# Designing a minibinder against a SARP-family activator

A tryptophan, with its broad aromatic side chain, sits among alanines and glutamates on a helix of this target, a DNA-binding transcriptional activator of the SARP family from Actinomycetes. The sequence may cover only one domain.

Target sequence: MRYELLGPLRVSNSRRTHLLSAPKMETTLAALLVGAGRVTTKETLVMELWGDRPPRRAAAAIHVYISQLRKFLAAAGMDPARSIVTKPAGYLLRLEGASYDVVEFQEAMREGRAHQAAGHPEAVLAATERALALVRGPVLESAVDGPVLTAFAAWVEEERLAALELSVEARTALGRHREVISLLGMLIAQHPLRESLYSQLMLVLYRSGRQAEALAVYRDAQRVLRAELGLEPCRSLRRLHHAILTSDRLLDLPTAS

Starting binder: MSDERTIKYIFALLLAYAPFGPPDRRSLFRFLSRLYYYFKRRGGSPKILEELRELLRILREEE

Predicted complex (target, then binder):
Amino acid sequence: MRYELLGPLRVSNSRRTHLLSAPKMETTLAALLVGAGRVTTKETLVMELWGDRPPRRAAAAIHVYISQLRKFLAAAGMDPARSIVTKPAGYLLRLEGASYDVVEFQEAMREGRAHQAAGHPEAVLAATERALALVRGPVLESAVDGPVLTAFAAWVEEERLAALELSVEARTALGRHREVISLLGMLIAQHPLRESLYSQLMLVLYRSGRQAEALAVYRDAQRVLRAELGLEPCRSLRRLHHAILTSDRLLDLPTAS
Amino acid sequence: MSDERTIKYIFALLLAYAPFGPPDRRSLFRFLSRLYYYFKRRGGSPKILEELRELLRILREEE
């Protein structure tokens, strides 16, 4: 039995994928999976499903969705009473030995960070590739405005970016500069306030003999931070800029992780 | 979206974010940056946008 939430919600066993037929059931199961192992309160589910405009019988509607999810999980081969437990304040989803892509992603990232600390860039790349392969697309393809799933989608995107940044460091240590430059340019366009991406791109461009382009990247960071936040670049980015301007020999050394 | 509803939504997002592990300043900054652009694109209240900017400025401070 497998749950997947790093993209469109997917529930599968060894034989097939089991489909949910109703958006509200899908949202309910997804919210329970985000909080797996912890009680998801009825108030949380009401806010997730309807925001500040719940139906008169919101609690009864949730009870129906839970009943239907128990039947769905039973059809997929799970014990519904052990998988979704009613508690006084709400509902508790237990994985009950099912695999979960979120847990697998977290484990791969933990391994990747350990390999980085040990100075093993090829192992870092392998771990981050496993983590990134688990992300199948946007969380719940449909538009979701509820706070639980919006926060989860934001967390997934932060973890995906963390994996990409870790991969960039590994690829840079392995001398794969051209592919890193292209990826970082695309990531900056999507995340213009993320100063670490600019510093990574500046360093790679400088080490590739493209000093003028590295300086232009700094000016872009400066322009965006001033326009959006009224701030100058952080100290570490300013130090990198200065080191590039003065052709500091320390920038030519391999980075110790 | 009214200011009250927007404030409730932001508060619920912050509470929902906390269970994914200890947030460090950088992770929280990145999360709030995404939230800022989300509300800016949807025509969010100038008051809410300015509060988010102030939080981003506070969290951005580098050692």

Nothing here is measured in a lab: the structures and every outcome are computed predictions.

Each step makes substitutions in the reference, the best design so far, and only improvements carry forward. The binder has three helices and 63 residues. Higher residue numbers belong to the target, and lower ones to the binder unless marked otherwise. The starting binder has no reliable pose, so its contacts are unknown.

## Step 1

What does Arg5Glu + Leu13Ala do, reversing a charge and shortening a side chain in helix 1?

Result: Predicted binding is about unchanged. Glu5 lies against the like-charged target Asp52, and Ala13 only grazes Pro147 and Ala151. Neither looks like a useful anchor.

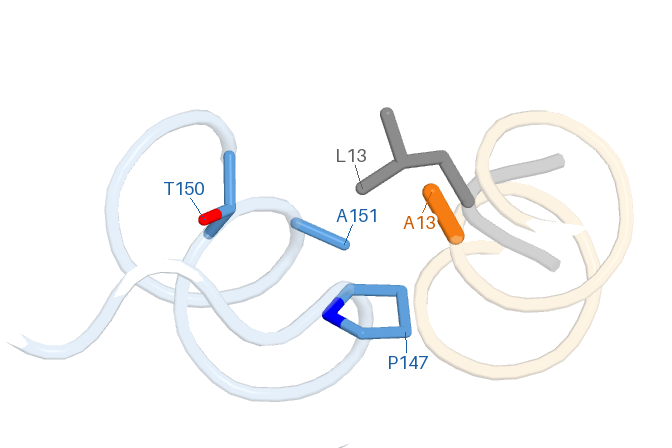
Leu13Ala beside target Pro147, Thr150 and Ala151, with the old side chain gray, the new one orange and target residues blue. Throughout, dashed lines are the polar contacts of just the one model drawn; a bond that most other predictions lack is treated as absent in the text.

## Step 2

How does Arg30Val + Leu56Val fare, placing small branched side chains in helices 2 and 3?

Result: The variant is expected to be a weaker binder. Its placement remains uncertain, so contacts offer no explanation, though valine generally suits helices less well than either original residue.

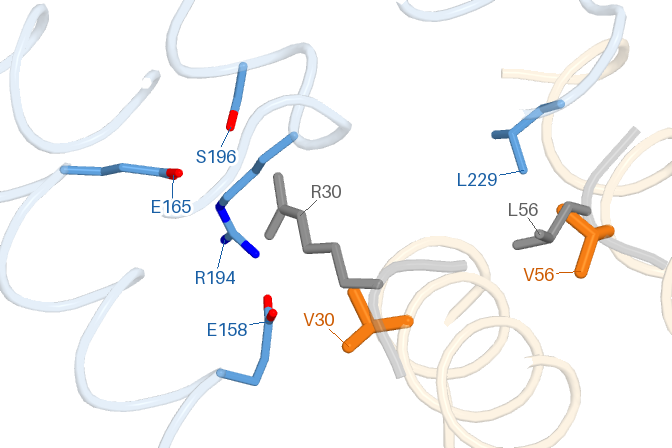
Arg30Val + Leu56Val with target Glu158, Glu165, Arg194, Ser196 and Leu229.

## Step 3

What happens when Tyr37Glu trades a ring for an acid in helix 2?

Result: Expected binding stays level. Glu37 rests on target Leu193 and hydrogen-bonds to its backbone, without evident benefit.

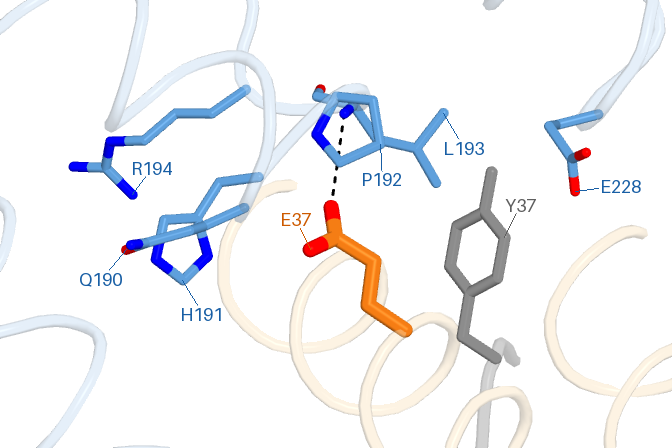
Tyr37Glu with target residues including Leu193, Arg194 and Glu228.

## Step 4

Does enlarging two helix 1 alanines with Ala12Val + Ala16Lys matter?

Result: The pair makes little difference to predicted binding, and there is still no dependable pose to interpret.

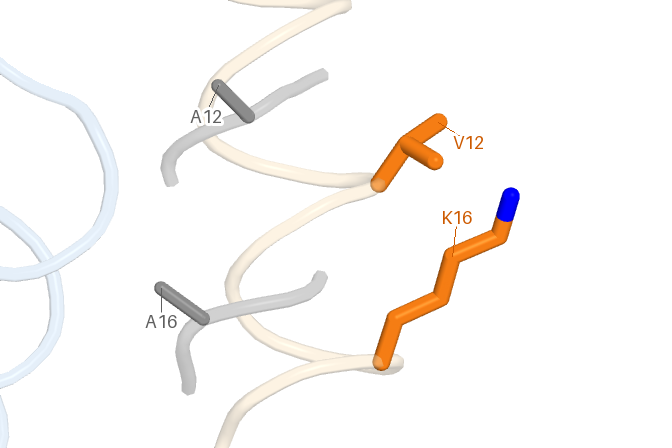
Ala12Val + Ala16Lys, with the old binder overlaid on the new pose and no target residue near enough to draw.

## Step 5

What follows from Phe31Met, which swaps a rigid ring for a flexible hydrophobic chain in helix 2?

Result: The variant is expected to bind about as well as the reference. Its position on the target remains unresolved.

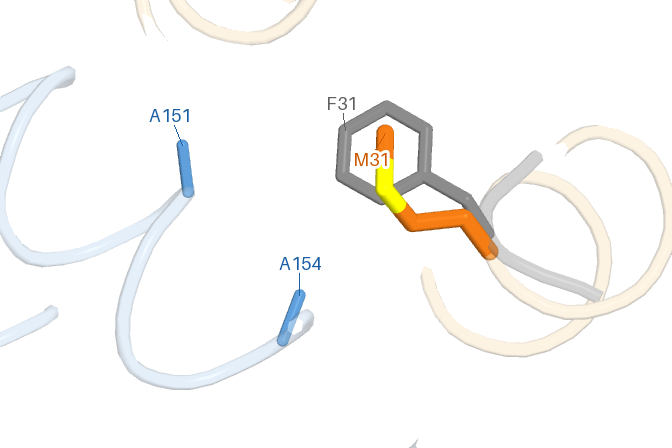
Phe31Met with target Ala151 and Ala154.

## Step 6

What does Pro19Arg + Gly21Thr do to the end of helix 1 and the following loop?

Result: This pair is predicted to boost binding and becomes the reference. The backbone of Arg19 hydrogen-bonds to target Arg38, while Thr21 makes no lasting contact. Replacing proline and glycine may steady the local backbone, but their contributions cannot be separated.

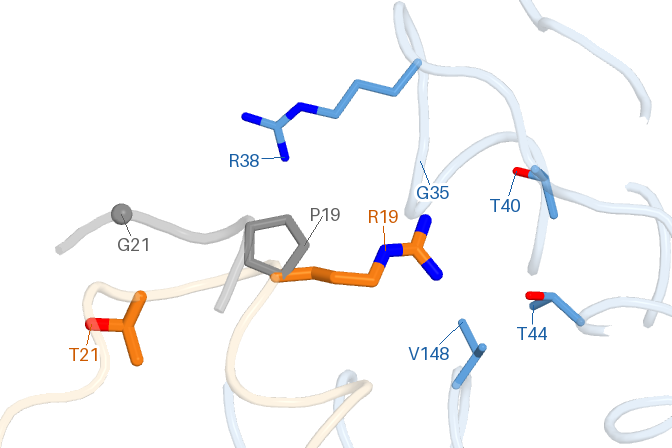
Pro19Arg + Gly21Thr with target residues including Arg38, Thr40 and Val148.

## Step 7

Leu13, in helix 1, packs against target Pro147 and Thr150. What is the effect of the polar substitution Leu13Gln?

Result: Binding is predicted to diminish. Gln13 keeps only Thr150, and Tyr9 loses its hydrogen bond to the Asp145 backbone. This largely nonpolar patch probably suits leucine better than an amide.

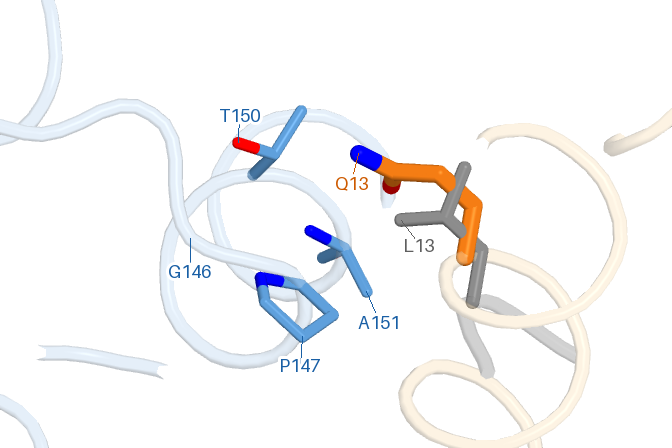
Leu13Gln with target Gly146, Pro147, Thr150 and Ala151.

## Step 8

Arg34, in helix 2, lies against target Ala154, Glu157 and Glu158, forming a salt bridge with the last. What does Arg34Gln do?

Result: The variant is expected to be a stronger binder and is carried forward. Gln34 keeps that packing and hydrogen-bonds to Glu158. Arg19 gains a hydrogen bond to the backbone of target Val39, while Phe29 leaves Leu193 and Leu229. The shorter, neutral side chain may fit better, and an exposed salt bridge often contributes little.

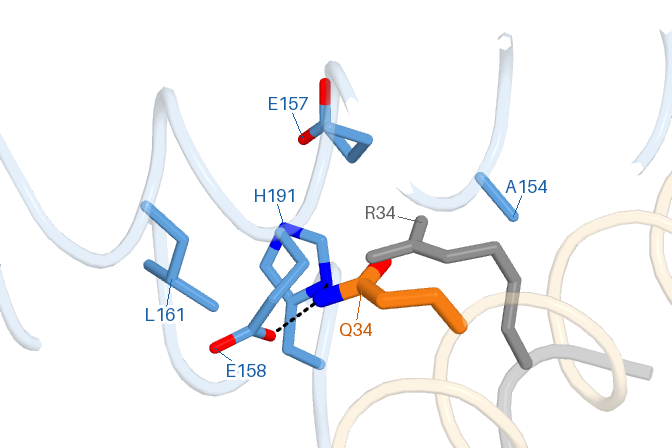
Arg34Gln with target residues including Ala154, Glu157 and Glu158.

## Step 9

Leu13 now touches target Pro147, Thr150 and Ala151, while Ser45, in the loop after helix 2, has no stable partner. How does Leu13Gln + Ser45His compare?

Result: A weaker binder is expected. Gln13 packs on Pro147 and Ala151 and hydrogen-bonds to Thr150, while His45 finds no steady contact. The hydrogen bonds from Gln34 to Glu158 and from Arg19 to target Val39 disappear. Given step 7, Gln13 is the likelier cause.

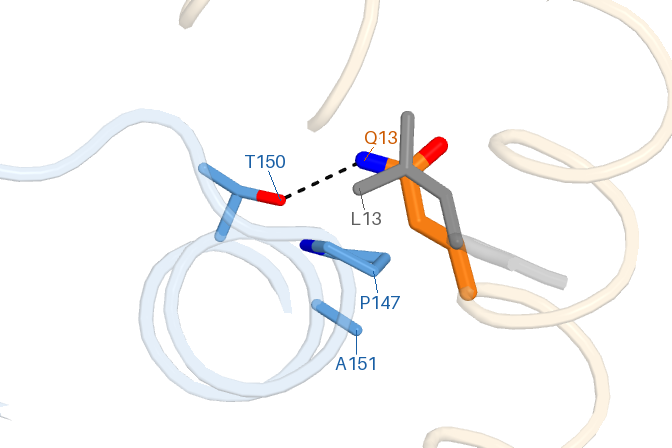
Leu13Gln with target Pro147, Thr150 and Ala151.

## Step 10

In helix 2, Arg30 touches target Glu158 and the like-charged Arg194, while Tyr36 packs on Leu193 and hydrogen-bonds to Glu228. What does Arg30Tyr + Tyr36Trp bring?

Result: The pair is predicted to diminish binding. Tyr30 keeps the same neighbors without the charge repulsion. Trp36 rests on Glu228 and Leu229 but gives up the hydrogen bond, and Gln34 loses its bond to Glu158. The larger rings may disturb the seating of helix 2, though either could be responsible.

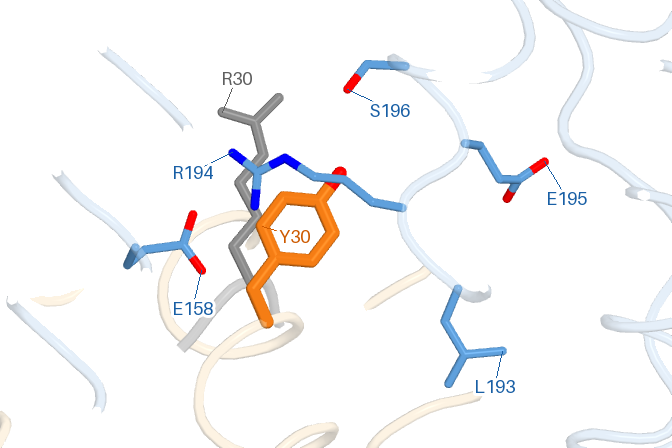
Arg30Tyr with target residues including Glu158, Leu193 and Arg194.

## Step 11

Lys40, in helix 2, forms a salt bridge with target Glu228, and Leu56, in helix 3, packs on Leu229. What happens with Lys40Arg + Leu56Phe?

Result: This design is expected to be a weaker binder. Arg40 preserves the bridge and Phe56 also reaches Leu231, but Arg53 loses its packing on Leu229 and Arg57 its hydrogen bond to that residue's backbone. The extra bulk may displace helix 3, although neither substitution is tested alone.

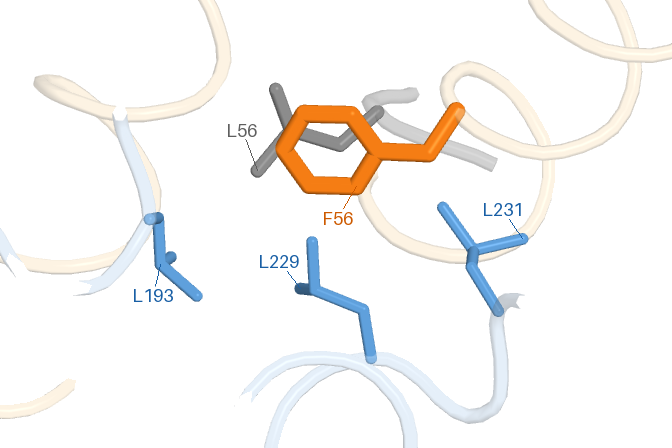
Leu56Phe with target Leu193, Leu229 and Leu231.

## Step 12

Glu63, the binder's last residue, rests on target Arg235 and hydrogen-bonds to its backbone. What does Glu63Leu change?

Result: Predicted binding holds steady. Leu63 merely brushes Arg235, suggesting that the contact at this probably mobile end contributes little.

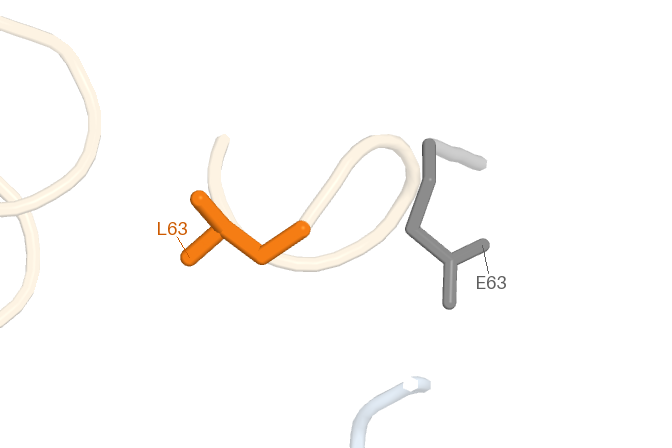
Glu63Leu, with the old binder overlaid on the new pose and no target residue near enough to draw.

## Step 13

Leu35, in helix 2, packs against target Ala154. How does the larger ring of Leu35Phe fare?

Result: It is predicted to diminish binding. Phe35 adds contact with Thr150, but Phe39 loses that same partner and Tyr36 comes off Leu193. The ring probably crowds a place where the helices approach closely.

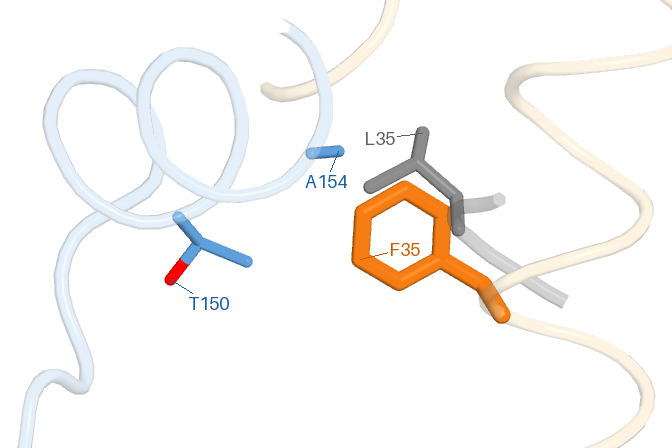
Leu35Phe with target Thr150 and Ala154.

## Step 14

Arg53, in helix 3, packs on target Leu229 and hydrogen-bonds to the Glu228 backbone. What follows from Arg53Ile?

Result: No clear change in binding is predicted. Ile53 keeps the Leu229 contact, so the hydrogen bond appears dispensable, or nonpolar packing makes up for it.

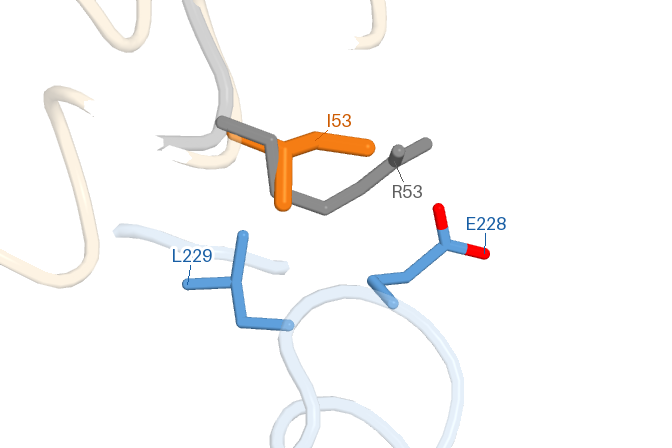
Arg53Ile with target Glu228 and Leu229.

## Step 15

Tyr36 packs on target Leu193 and hydrogen-bonds to Glu228, while Arg57, in helix 3, hydrogen-bonds to the Leu229 backbone. What does Tyr36Arg + Arg57Phe do?

Result: The variant is expected to be a far weaker binder. Arg36 leaves Leu193 for Leu229 and a hydrogen bond to the Glu228 backbone. Phe57 trades its position's hydrogen bond for packing on Leu231, and Gln34 loses Ala154. Together with step 10, this suggests that Tyr36 matters, but neither step isolates it.

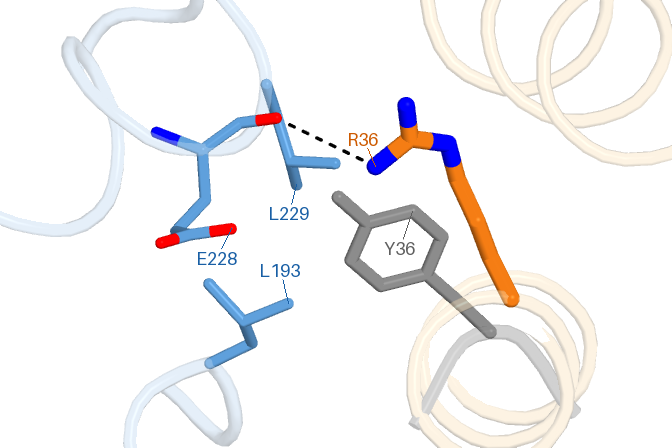
Tyr36Arg with target Leu193, Glu228 and Leu229.

## Step 16

In helix 1, Ala12 touches target Pro147, and Phe20 packs against target Val34, Ala151, Phe152 and Trp155. How does Ala12Glu + Phe20Leu compare?

Result: Binding is predicted to get a boost, and both substitutions are kept. Glu12 stays on Pro147, Leu20 keeps all those partners except Ala151, and Ser33 reaches Leu193. Leucine may fit the aromatic patch more comfortably, but the credit cannot be divided.

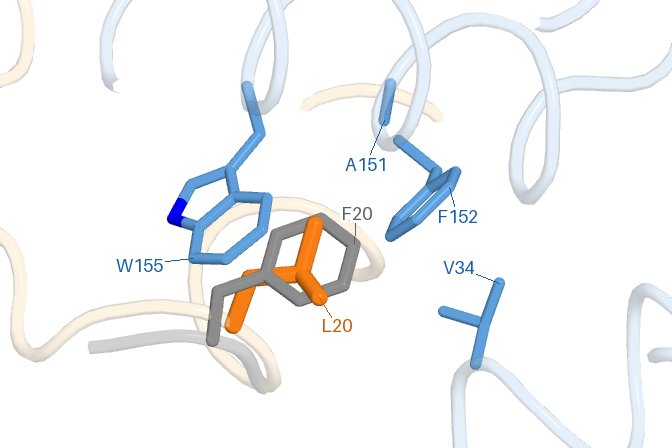
Phe20Leu with target Val34, Ala151, Phe152 and Trp155.

## Step 17

Loop residue Ser45 has no steady contact with the target. What does Ser45His do on its own?

Result: It is predicted to boost binding, giving a new reference. His45 only skims Asp145, but new hydrogen bonds join Glu12 to target Thr44 and Thr21 to Trp155, and Arg42 forms a salt bridge with Glu141. The benefit is probably indirect. In step 9 it may have been masked by Gln13 or the different background.

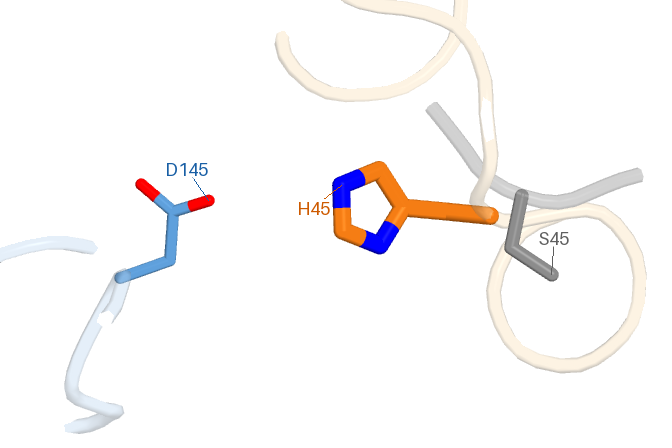
Ser45His with target Asp145.

## Step 18

Ser33, in helix 2, touches target Leu193, while Glu50, in helix 3, has no regular partner. What does Ser33Ile + Glu50Ala do?

Result: The design is expected to be a stronger binder and replaces the reference. Ile33 packs on Leu193, and Ala50 stays clear of the target. Phe29 gains Leu231 and Tyr36 gains Leu229, although Leu20 loses target Val34. A fuller hydrophobic cluster is a plausible reason, but alanine may also stabilize helix 3.

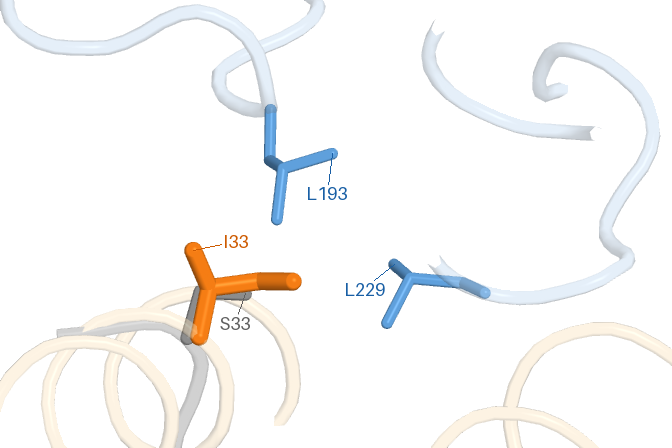
Ser33Ile with target Leu193 and Leu229.

## What this target wants

The best design combines Ala12Glu + Pro19Arg + Phe20Leu + Gly21Thr + Ser33Ile + Arg34Gln + Ser45His + Glu50Ala. It has a confidently modelled interface and is expected to be a far stronger binder than the start.

Final binder: MSDERTIKYIFELLLAYARLTPPDRRSLFRFLIQLYYYFKRRGGHPKILAELRELLRILREEE

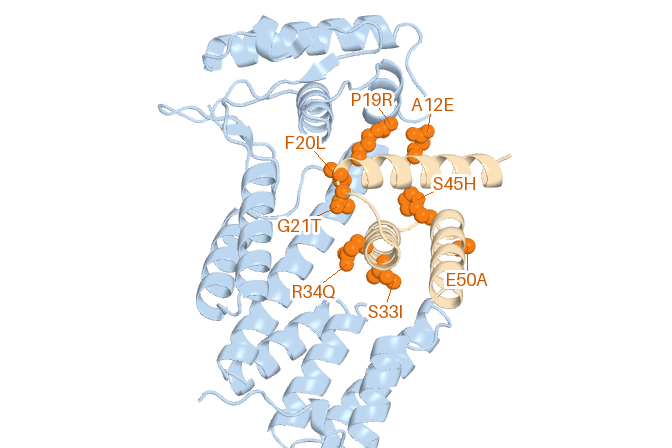
The final complex, with the target pale blue, the binder pale orange and side chains that differ from the start as orange spheres.

The predictions favor hydrophobic side chains of moderate size in two areas. Along the target helix from Pro147 to Trp155, Leu13 covers Pro147, Thr150 and Ala151, Leu20 meets Phe152 and Trp155, and Leu35 meets Ala154. At the target's Leu193, Leu229 and Leu231, Ile33 and Leu56 pack alongside Phe29, Tyr36 and Tyr37.

Around these areas, the models favor polar partners for the target's acids: neutral Gln34 for Glu158, Tyr36 and Lys40 for Glu228, and histidine at 45 near Asp145. The final model also pairs Arg41 and Arg42 with Glu141, Tyr38 with Asp145 and Arg60 with Glu195, though these positions go untested. Positions 53 and 63 tolerate nonpolar replacements.

The predictions argue against glutamine at 13 and phenylalanine at 35. Less certainly, because the substitutions come in pairs, they discourage replacing Tyr36 or Leu56 and keeping proline and glycine at 19 and 21.